Biochemist: What can one nanobody offer a surface that changes character halfway across? The target here is an antibiotic biosynthesis monooxygenase from Paracoccaceae. Part of the site is helical and crowded with charges of both signs, while the rest is greasy, running into a glycine-rich loop and a strand edge.
Target sequence: MPYVISHFFPAGTAAQYEAAMRAMNGALGRIPEGQIAHVAGPVPGGFQVIAIQESKDSWDRFMTEVFAPLMGRGIKGGFTAPPTELAFEATHFYR
Starting nanobody: QVQLQESGGGLVQAGGSLRLSCAASGSTTSINSMGWYRQAPGKQRELVAVIVRKYTKYADSVKGRFTISRDNAKNTVYLQMDSLRPEDTAVYYCNALQSGPTWRLYWGQGTQVTVSS

Structural biologist: Both the structures and the binding results we discuss come from computer models of the complex; none is measured. Numbering runs sequentially along each chain. In the starting model, the binder's CDR2 faces the target's charged helix: Arg53 pairs with Asp60, Lys54 with Asp57 and Lys57 with Glu65. CDR3 puts Trp103 among target residues His7, Met63, Phe67, Pro83 and Glu85. Framework residues Tyr37, Gln44, Arg45, Leu47 and Trp107 cover the stretch from Ala68 to Arg73.

Biochemist: Take p.Val50Ile + p.Tyr55Leu + p.Thr102Asn. In CDR2, Val50 touches the target's Thr64 and Ala68, and Tyr55 hydrogen-bonds Asp57 while lying against Asp60, Arg61 and Thr64. Thr102, in CDR3, rests on Pro82. Compared with the best design so far, is binding predicted to improve?

Structural biologist: No, it is predicted to decline. Leu55 keeps Asp60, Arg61 and Thr64 but loses Asp57, probably because leucine has no polar group to offer it. Ile50 swaps Thr64 for Pro69, and Asn102 only grazes Pro83 and Thr84. The three mutations can't be judged separately.

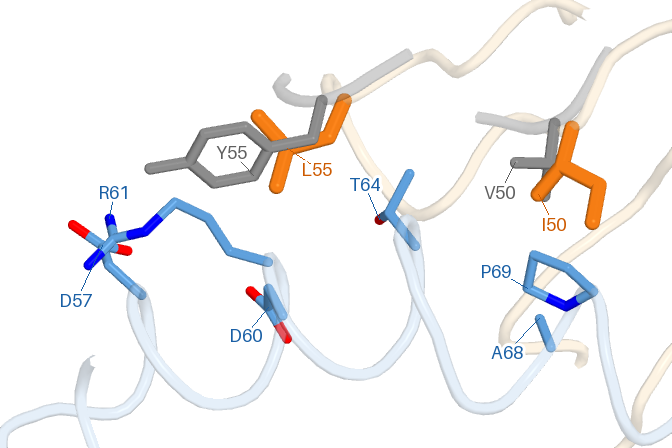
Close-up of p.Val50Ile + p.Tyr55Leu, old side chains gray, new ones orange, and target residues Asp57, Asp60, Arg61, Thr64, Ala68 and Pro69 blue. In every panel, a dashed line is a polar contact in that particular model; the discussion ignores those that don't recur across predictions.

Biochemist: Now p.Tyr55Asp alone, at that same CDR2 tyrosine beside Asp57, Asp60, Arg61 and Thr64. Is the interaction likely to be reinforced?

Structural biologist: No, it is likely to be badly undermined. The model no longer places the binder with confidence, so there are no new contacts to read. A plausible reason is repulsion: the mutation sets a negative charge near two target aspartates.

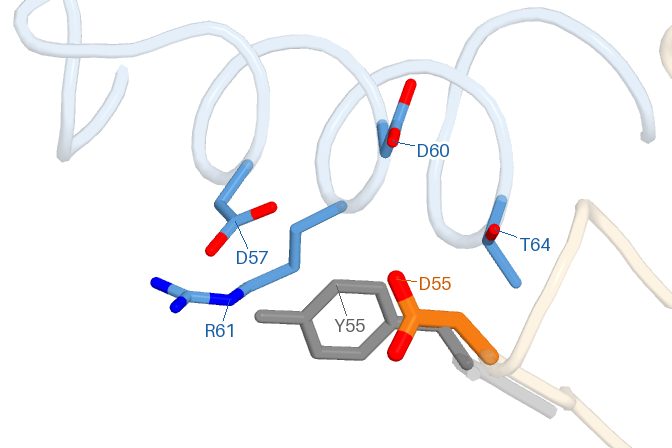
Close-up of p.Tyr55Asp with target residues Asp57, Asp60, Arg61 and Thr64.

Biochemist: Next is p.Val50Tyr + p.Val52Leu + p.Tyr55Met + p.Trp103Tyr. Val50 and Tyr55 have the contacts we described, and Val52 touches Asp60 and Thr64. Trp103 sits in its pocket, hydrogen-bonds Glu85 and pairs backbone to backbone with Pro83. Is the predicted binding stronger or weaker?

Structural biologist: Weaker, by a wide margin. Again the binder has no trustworthy placement. Methionine can't replace tyrosine's polar contact with Asp57, which may contribute, but four mutations together leave the cause open.

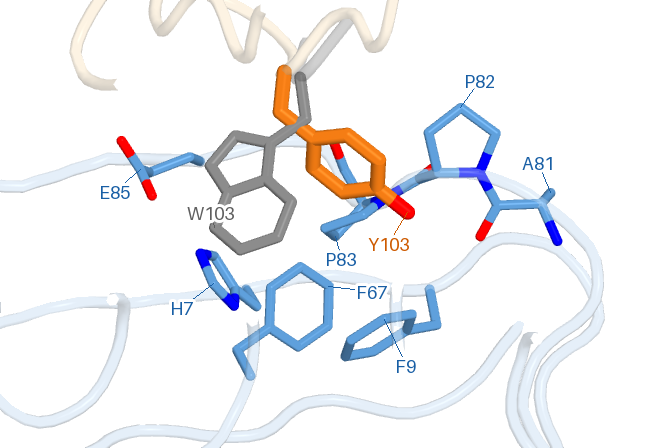
Close-up of p.Trp103Tyr, the mutant laid onto the earlier design's pose, with target residues His7, Phe9, Phe67, Ala81, Pro82, Pro83 and Glu85.

Biochemist: What does p.Lys57Tyr do to binding? This CDR2 lysine lies along Thr64, Glu65 and Pro69 and forms a salt bridge with Glu65.

Structural biologist: It is expected to impair it. Tyr57 still covers all three residues, but the salt bridge is gone, and a neutral side chain can't restore that charge pairing. Arg53 gains a salt bridge with Asp57, while Arg45 loses Gly72 and Leu47 loses Ala68.

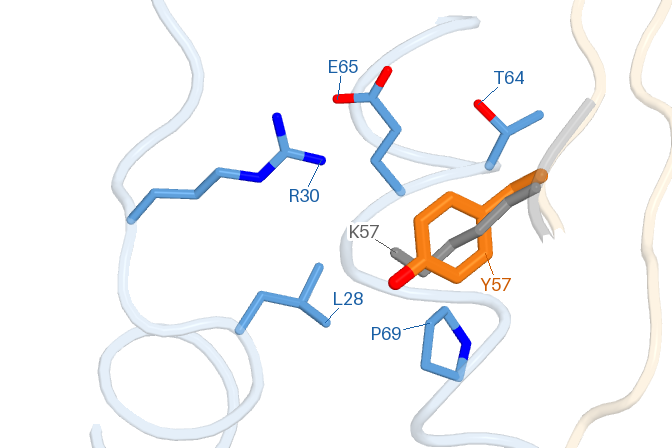
Close-up of p.Lys57Tyr with target residues Leu28, Arg30, Thr64, Glu65 and Pro69.

Biochemist: Consider p.Val52Gln + p.Leu97Val + p.Ser99Asp. Val52 touches Asp60 and Thr64; in CDR3, Leu97 has a marginal contact with Met63 and Ser99 one with Glu85. Does the model expect better binding than the best design so far?

Structural biologist: No, it expects a large decline, and gives no dependable pose. Asp99 would bring a negative charge towards Glu85, which may hurt, though the other two mutations could matter as much.

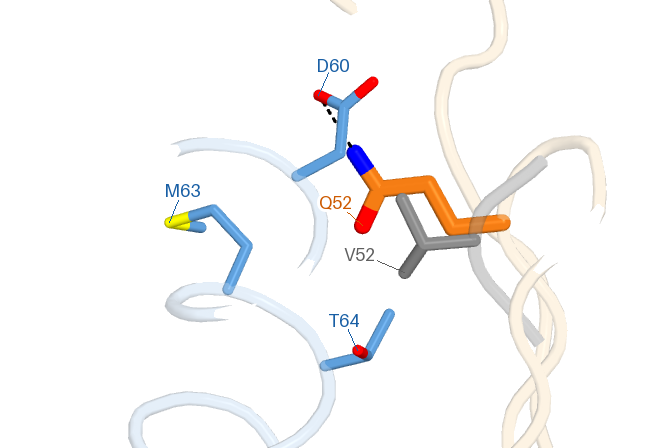
Close-up of p.Val52Gln with target residues Asp60, Met63 and Thr64.

Biochemist: Would p.Thr56Lys + p.Lys57Gln + p.Gly100Arg likely reinforce the interaction? Thr56 skims Thr64 and Glu65, Lys57 holds its salt bridge with Glu65, and Gly100 in CDR3 just reaches Glu85.

Structural biologist: No, it is likely undermined. Gln57 keeps only Thr64, and Lys56 doesn't take over the lost pairing with Glu65. Arg100 brushes Ala87. Tyr37 and Val50 gain contacts at Pro69, and Val52 gains Met63, but Tyr37 leaves Met71, Arg45 leaves Gly72 and Leu47 leaves Ala68. Losing the charge pair at position 57 is a reasonable partial explanation.

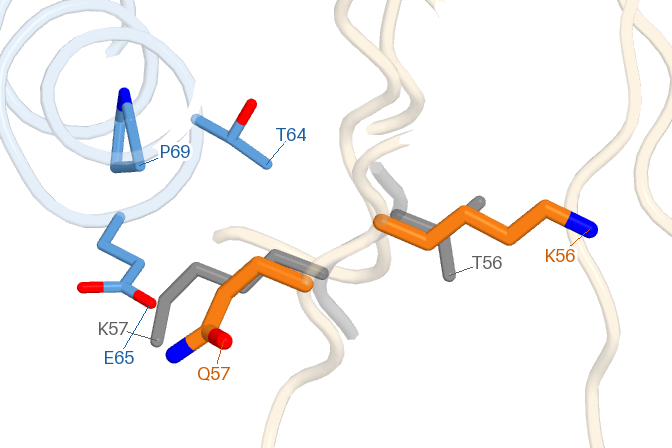
Close-up of p.Thr56Lys + p.Lys57Gln with target residues Thr64, Glu65 and Pro69.

Biochemist: Stronger or weaker for p.Val52Pro + p.Tyr55Phe + p.Leu97Phe + p.Gly100Arg? The old residues are Val52 on Asp60 and Thr64, Tyr55 bonded to Asp57, Leu97 near Met63 and Gly100 near Glu85.

Structural biologist: Much weaker, by prediction, with no reliable pose. Phenylalanine keeps the ring but can't hydrogen-bond Asp57, which may be part of the trouble. The mutant doesn't isolate that effect.

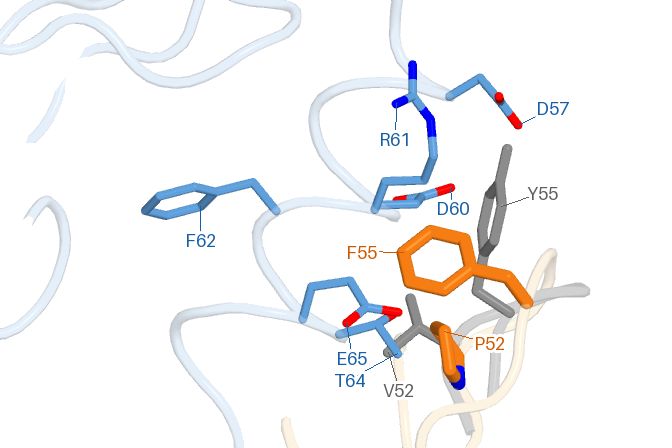
Close-up of p.Val52Pro + p.Tyr55Phe, the mutant laid onto the earlier design's pose, with target residues Asp57, Asp60, Arg61, Phe62, Thr64 and Glu65.

Biochemist: Explain the effect of p.Arg53Gln + p.Tyr55Val + p.Pro101Val + p.Leu105Ser. Arg53 pairs with Asp60 despite having Lys56 nearby, and Tyr55 bonds to Asp57. In CDR3, Pro101 shares a backbone hydrogen bond with Glu85 and Leu105 covers Met71.

Structural biologist: It is predicted to impair binding severely, and the binder's position is lost. Glutamine has no positive charge to pair with Asp60, which may weaken the charged side. The share of each mutation is unknown.

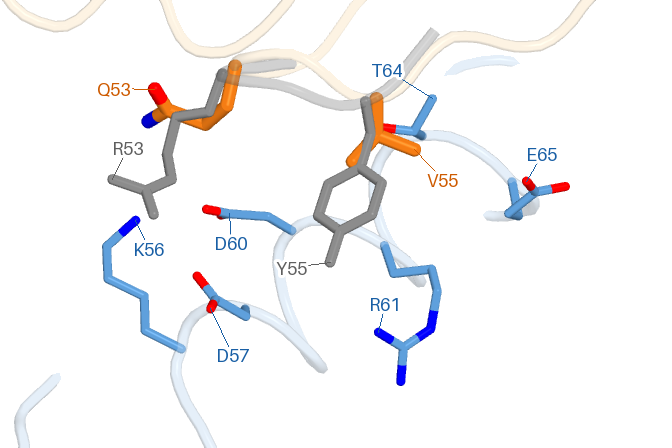
Close-up of p.Arg53Gln + p.Tyr55Val with target residues Lys56, Asp57, Asp60, Arg61, Thr64 and Glu65.

Biochemist: And p.Ser33Arg + p.Val52His + p.Arg53Gln + p.Gly100Glu? Ser33, in CDR1, has slight contact with Met71. Val52 touches Asp60 and Thr64, Arg53 pairs with Asp60, and Gly100 is near Glu85. Is binding predicted to improve on the best design so far?

Structural biologist: No, it declines in the prediction. His52 hydrogen-bonds Asp60 and Arg33 reaches Ala68, but Gln53 merely skims Asp60 and Glu100 crowds Glu85 with like charge. Lys57 loses its salt bridge, Gln44 loses Arg73 and Arg45 loses Gly72. Poorer charge matching is the likeliest common thread.

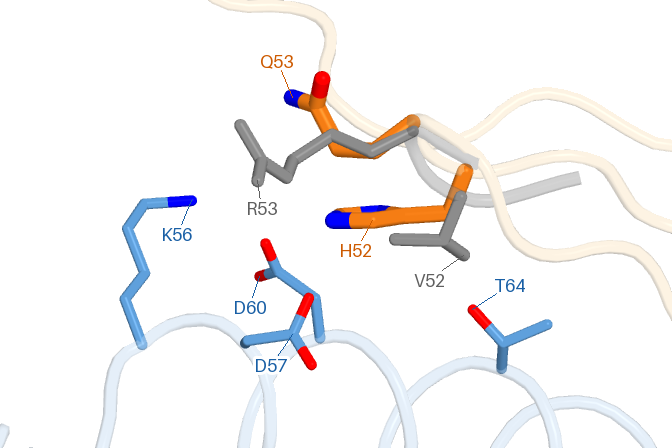
Close-up of p.Val52His + p.Arg53Gln with target residues Lys56, Asp57, Asp60 and Thr64.

Biochemist: Take p.Trp103Phe by itself. The tryptophan touches His7, Met63, Phe67, Pro83 and Glu85, with a hydrogen bond to Glu85 and the backbone pairing with Pro83. Is the interaction likely reinforced?

Structural biologist: Yes, likely reinforced, so Phe103 is carried forward in the best design so far. It keeps every neighbour and the backbone pairing, losing only the hydrogen bond to Glu85. Leu97 now reaches Phe67, and Gly100's backbone hydrogen-bonds Glu85. Perhaps the smaller ring keeps the aromatic contact while letting its neighbours settle in.

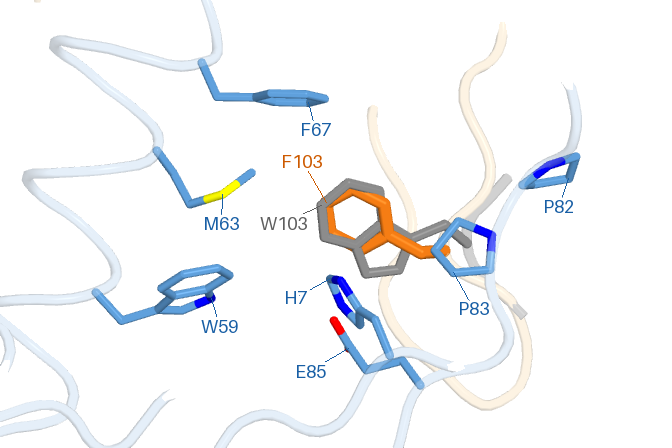
Close-up of p.Trp103Phe with target residues His7, Trp59, Met63, Phe67, Pro82, Pro83 and Glu85.

Biochemist: From there, p.Thr56Ile + p.Asn95Tyr + p.Phe103Ile. Thr56 grazes Thr64, Asn95 in CDR3 grazes Met71, and Phe103 fills the pocket just described. Stronger or weaker?

Structural biologist: Far weaker, according to the model. Ile103 keeps His7, Glu85 and the backbone pairing, but leaves Met63 and Phe67. Leu97 and Gly100 lose their recent gains. Ile56 still skims Thr64, and Tyr95 only brushes Ala68. Loss of the aromatic ring is a likely contributor.

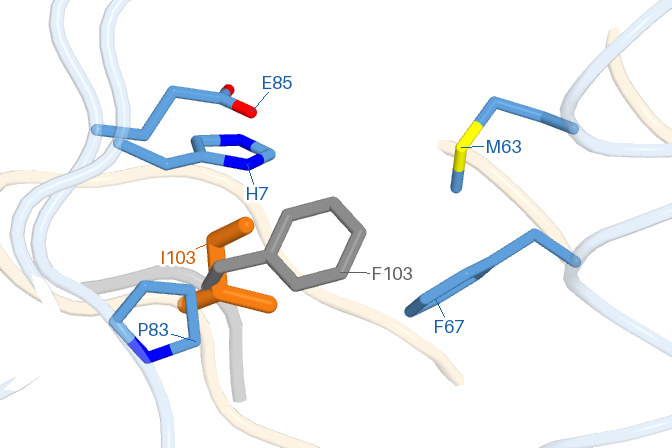
Close-up of p.Phe103Ile with target residues His7, Met63, Phe67, Pro83 and Glu85.

Biochemist: What does p.Val52Ile + p.Lys54Glu + p.Asn95Asp + p.Phe103Val do? Val52 now touches Asp60, Met63 and Thr64. Lys54, in CDR2, forms a salt bridge with Asp57; Asn95 is at the edge of Met71, and Phe103 is in its pocket.

Structural biologist: It is predicted to impair binding. Glu54 faces Asp57 with like charge, a probable penalty. Val103 keeps Pro83 and Glu85 but drops His7, Met63 and Phe67. Ile52 holds the old contacts, Asp95 grazes Gly72, and Val50 gains Thr64. Tyr37, Gln44 and Arg45 lose Met71, Arg73 and Gly72 respectively.

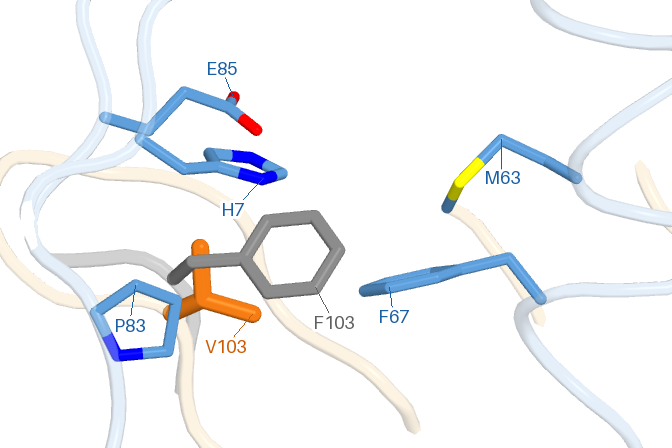
Close-up of p.Phe103Val with target residues His7, Met63, Phe67, Pro83 and Glu85.

Biochemist: Now p.Gly100Arg alone, where the glycine's backbone hydrogen-bonds Glu85. Does predicted binding improve on the best design so far?

Structural biologist: No, it declines, even though Arg100 forms a salt bridge with Glu85 and a hydrogen bond with Tyr3. Val50 also gains Thr64 and Pro69. Against that, Tyr37 loses its hydrogen bond to the backbone of Ala68 and its contact with Met71, and Gln44 loses Arg73. The new charge pair may not repay those framework losses.

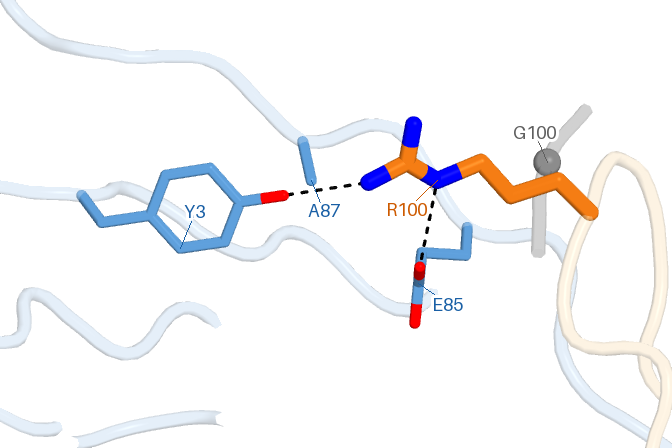
Close-up of p.Gly100Arg with target residues Tyr3, Glu85 and Ala87.

Biochemist: Is the interaction likely to be reinforced by p.Val52Ile alone? The valine touches Asp60, Met63 and Thr64.

Structural biologist: No, it is likely undermined. Ile52 touches the same three residues; the only listed loss is Leu97's contact with Phe67. The contacts don't really explain the result.

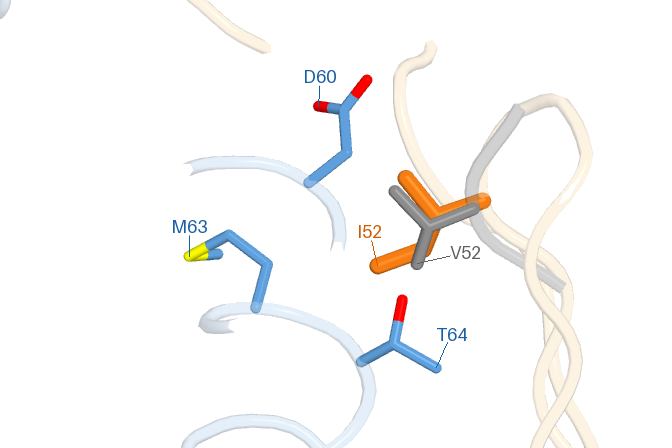
Close-up of p.Val52Ile with target residues Asp60, Met63 and Thr64.

Biochemist: Then p.Thr29Phe + p.Ser99Thr + p.Phe103Trp. Thr29, in CDR1, has no steady contact with the target, Ser99 skims Glu85, and Phe103 holds the aromatic pocket. Stronger or weaker?

Structural biologist: Stronger, by prediction, so Phe29, Thr99 and Trp103 all go forward. Trp103 keeps the pocket and regains the hydrogen bond to Glu85. Val50 gains Thr64 and Thr102 gains Thr84, while Arg53 loses some contact with Asp60, Leu97 leaves Phe67 and Gly100 loses its hydrogen bond. Phe29 still has no steady contact and Thr99 stays marginal. The regained polar contact may help, but the gain can't be assigned to one mutation.

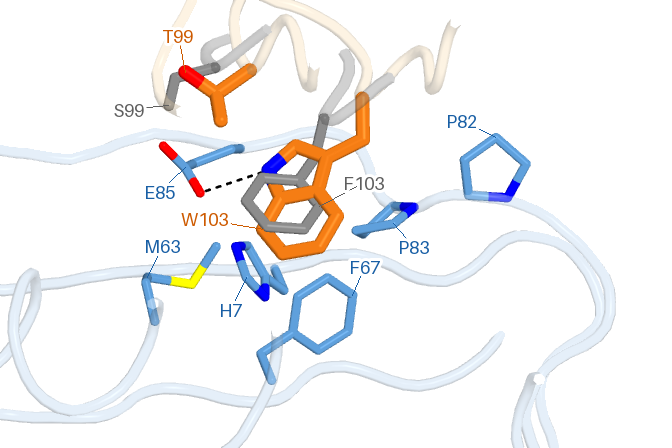
Close-up of p.Ser99Thr + p.Phe103Trp with target residues His7, Met63, Phe67, Pro82, Pro83 and Glu85.

Biochemist: What of p.Arg53Ala + p.Tyr55Glu + p.Trp103Phe? Arg53 now pairs with both Asp57 and Asp60, still near Lys56. Tyr55 hydrogen-bonds Asp57 and Arg61, and Trp103 has its pocket and Glu85.

Structural biologist: It is expected to impair binding badly. Glu55 forms a salt bridge with Arg61 but loses Asp57, and Ala53 only skims Asp60. Phe103 lacks Met63 and the hydrogen bond to Glu85. Val52 gains Met63, while Tyr37 loses Ala68's backbone and Met71, and Gln44 loses Arg73. Removing a positive charge and adding a negative one beside the aspartates probably hurts.

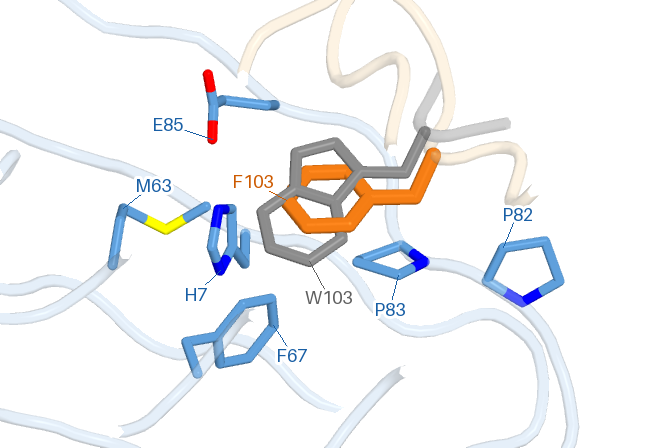
Close-up of p.Trp103Phe with target residues His7, Met63, Phe67, Pro82, Pro83 and Glu85.

Biochemist: Next, p.Asn32Ser + p.Ser33Pro + p.Val52Asn + p.Tyr55His. In CDR1, Asn32 skims Asp60 and Met63, and Ser33 skims Met71. Val52 touches Asp60 and Thr64; Tyr55 bonds to Asp57 and Arg61. Is binding predicted to beat the best design so far?

Structural biologist: Yes, it improves, and all four mutations are carried forward. Asn52 hydrogen-bonds Thr64 and the backbone of Asp60. His55 bonds to Asp57's side chain and backbone, still touching Asp60, Arg61 and Thr64. Pro33 rests on Met71, and Ser32 has no steady contact. Leu47 loses Ala68, and Arg53 and Lys57 lose salt bridges with Asp57 and Glu65. Better polar matching in CDR2 may outweigh this, though the mutations aren't separated.

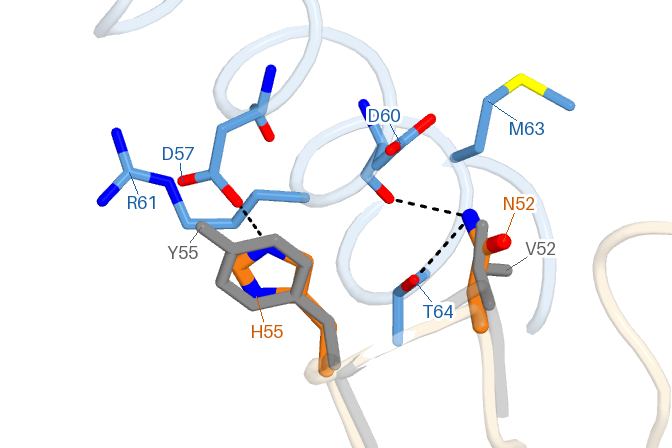
Close-up of p.Val52Asn + p.Tyr55His with target residues Asp57, Asp60, Arg61, Met63 and Thr64.

Biochemist: Would p.Val50Arg + p.Arg53Ala + p.Asn95Leu + p.Leu105Phe reinforce this? Val50 now lies on Ala68, Arg53 pairs with Asp60, Asn95 is near Met71 and Leu105 rests on it.

Structural biologist: No, the interaction is likely heavily undermined, and the model can't settle on a pose. A large charged arginine seems a poor match for small, apolar Ala68, but that is only one of four mutations.

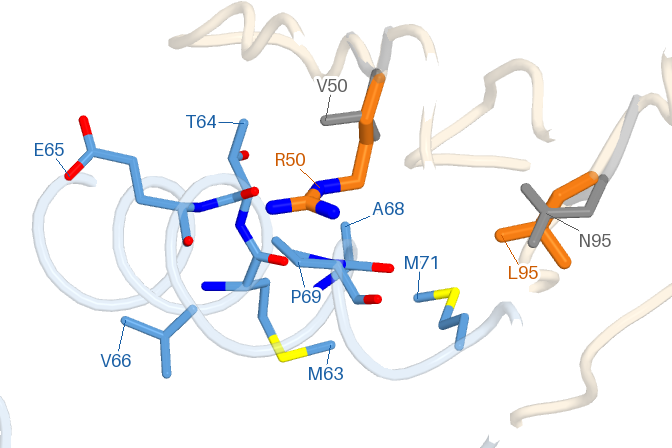
Close-up of p.Val50Arg + p.Asn95Leu, the mutant laid onto the earlier design's pose, with target residues Met63, Thr64, Glu65, Val66, Ala68, Pro69 and Met71.

Biochemist: Then p.Thr56Gln + p.Leu97Phe + p.Thr99Ile. Thr56 grazes Thr64, Leu97 now rests on Met71, and Thr99 grazes Glu85. Stronger or weaker?

Structural biologist: Much weaker, in the prediction. Phe97 touches both Phe67 and Met71, while Gln56 and Ile99 stay marginal. However, Trp107 loses Met71 and Gly72. The bulkier Phe97 may disturb that framework contact, though the mutant doesn't prove it.

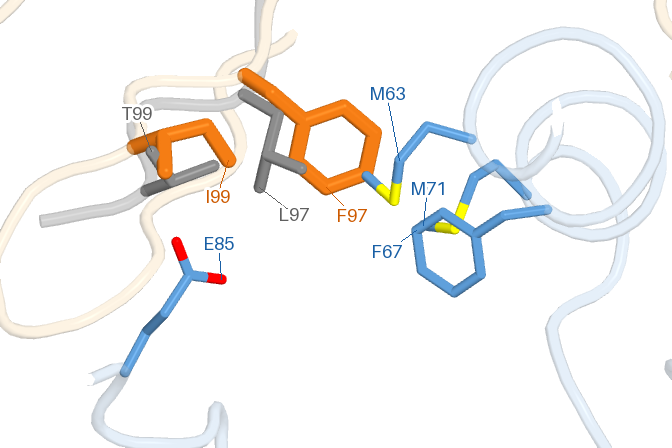
Close-up of p.Leu97Phe + p.Thr99Ile with target residues Met63, Phe67, Met71 and Glu85.

Biochemist: Which design finishes as the overall best?

Structural biologist: The one with Phe29, Ser32, Pro33, Asn52, His55 and Thr99, and with tryptophan back at 103. It is predicted to bind far more strongly than the start, with a confidently modelled interface.
Final design: QVQLQESGGGLVQAGGSLRLSCAASGSTFSISPMGWYRQAPGKQRELVAVINRKHTKYADSVKGRFTISRDNAKNTVYLQMDSLRPEDTAVYYCNALQTGPTWRLYWGQGTQVTVSS

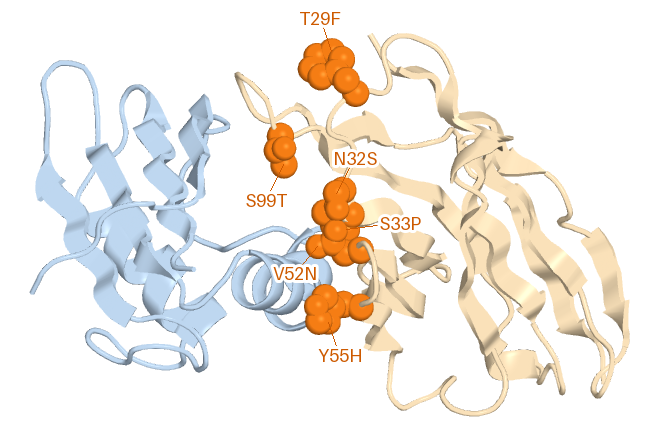
The whole final complex, target pale blue and binder pale orange, with side chains that differ from the start as orange spheres.

Biochemist: So what does this target want from a binder?

Structural biologist: On the charged helix, the predictions favor positive charge at 53 and 54, facing Asp60 and Asp57. Every mutant that lost either charge scored worse, always with other changes present. Lysine is favored at 57: tyrosine alone weakens binding there, even though the final model has no salt bridge to Glu65. Position 55 wants a side chain that can hydrogen-bond Asp57 without negative charge. Tyrosine and histidine serve, while aspartate alone is very damaging.

Biochemist: And the less charged positions?

Structural biologist: At 52, asparagine belongs to the best combination, while isoleucine alone is unfavorable. Position 103 favors a large aromatic: phenylalanine and tryptophan each appear in improved designs, while isoleucine and valine appear only in weaker ones, alongside other mutations. Keep glycine at 100, since arginine alone costs binding despite its new salt bridge. Val50, Leu97 and Leu105 suit the greasy side, and their replacements appear only in weaker mutants, though never alone. Tyr37, Gln44, Arg45, Leu47 and Trp107 cover Ala68 to Arg73. They were never mutated, but that cover often thins in weaker mutants, so it seems worth protecting. Above all, the predictions advise against negative charge near Asp57, Asp60 or Glu85, and against judging a mutation by its new contacts alone.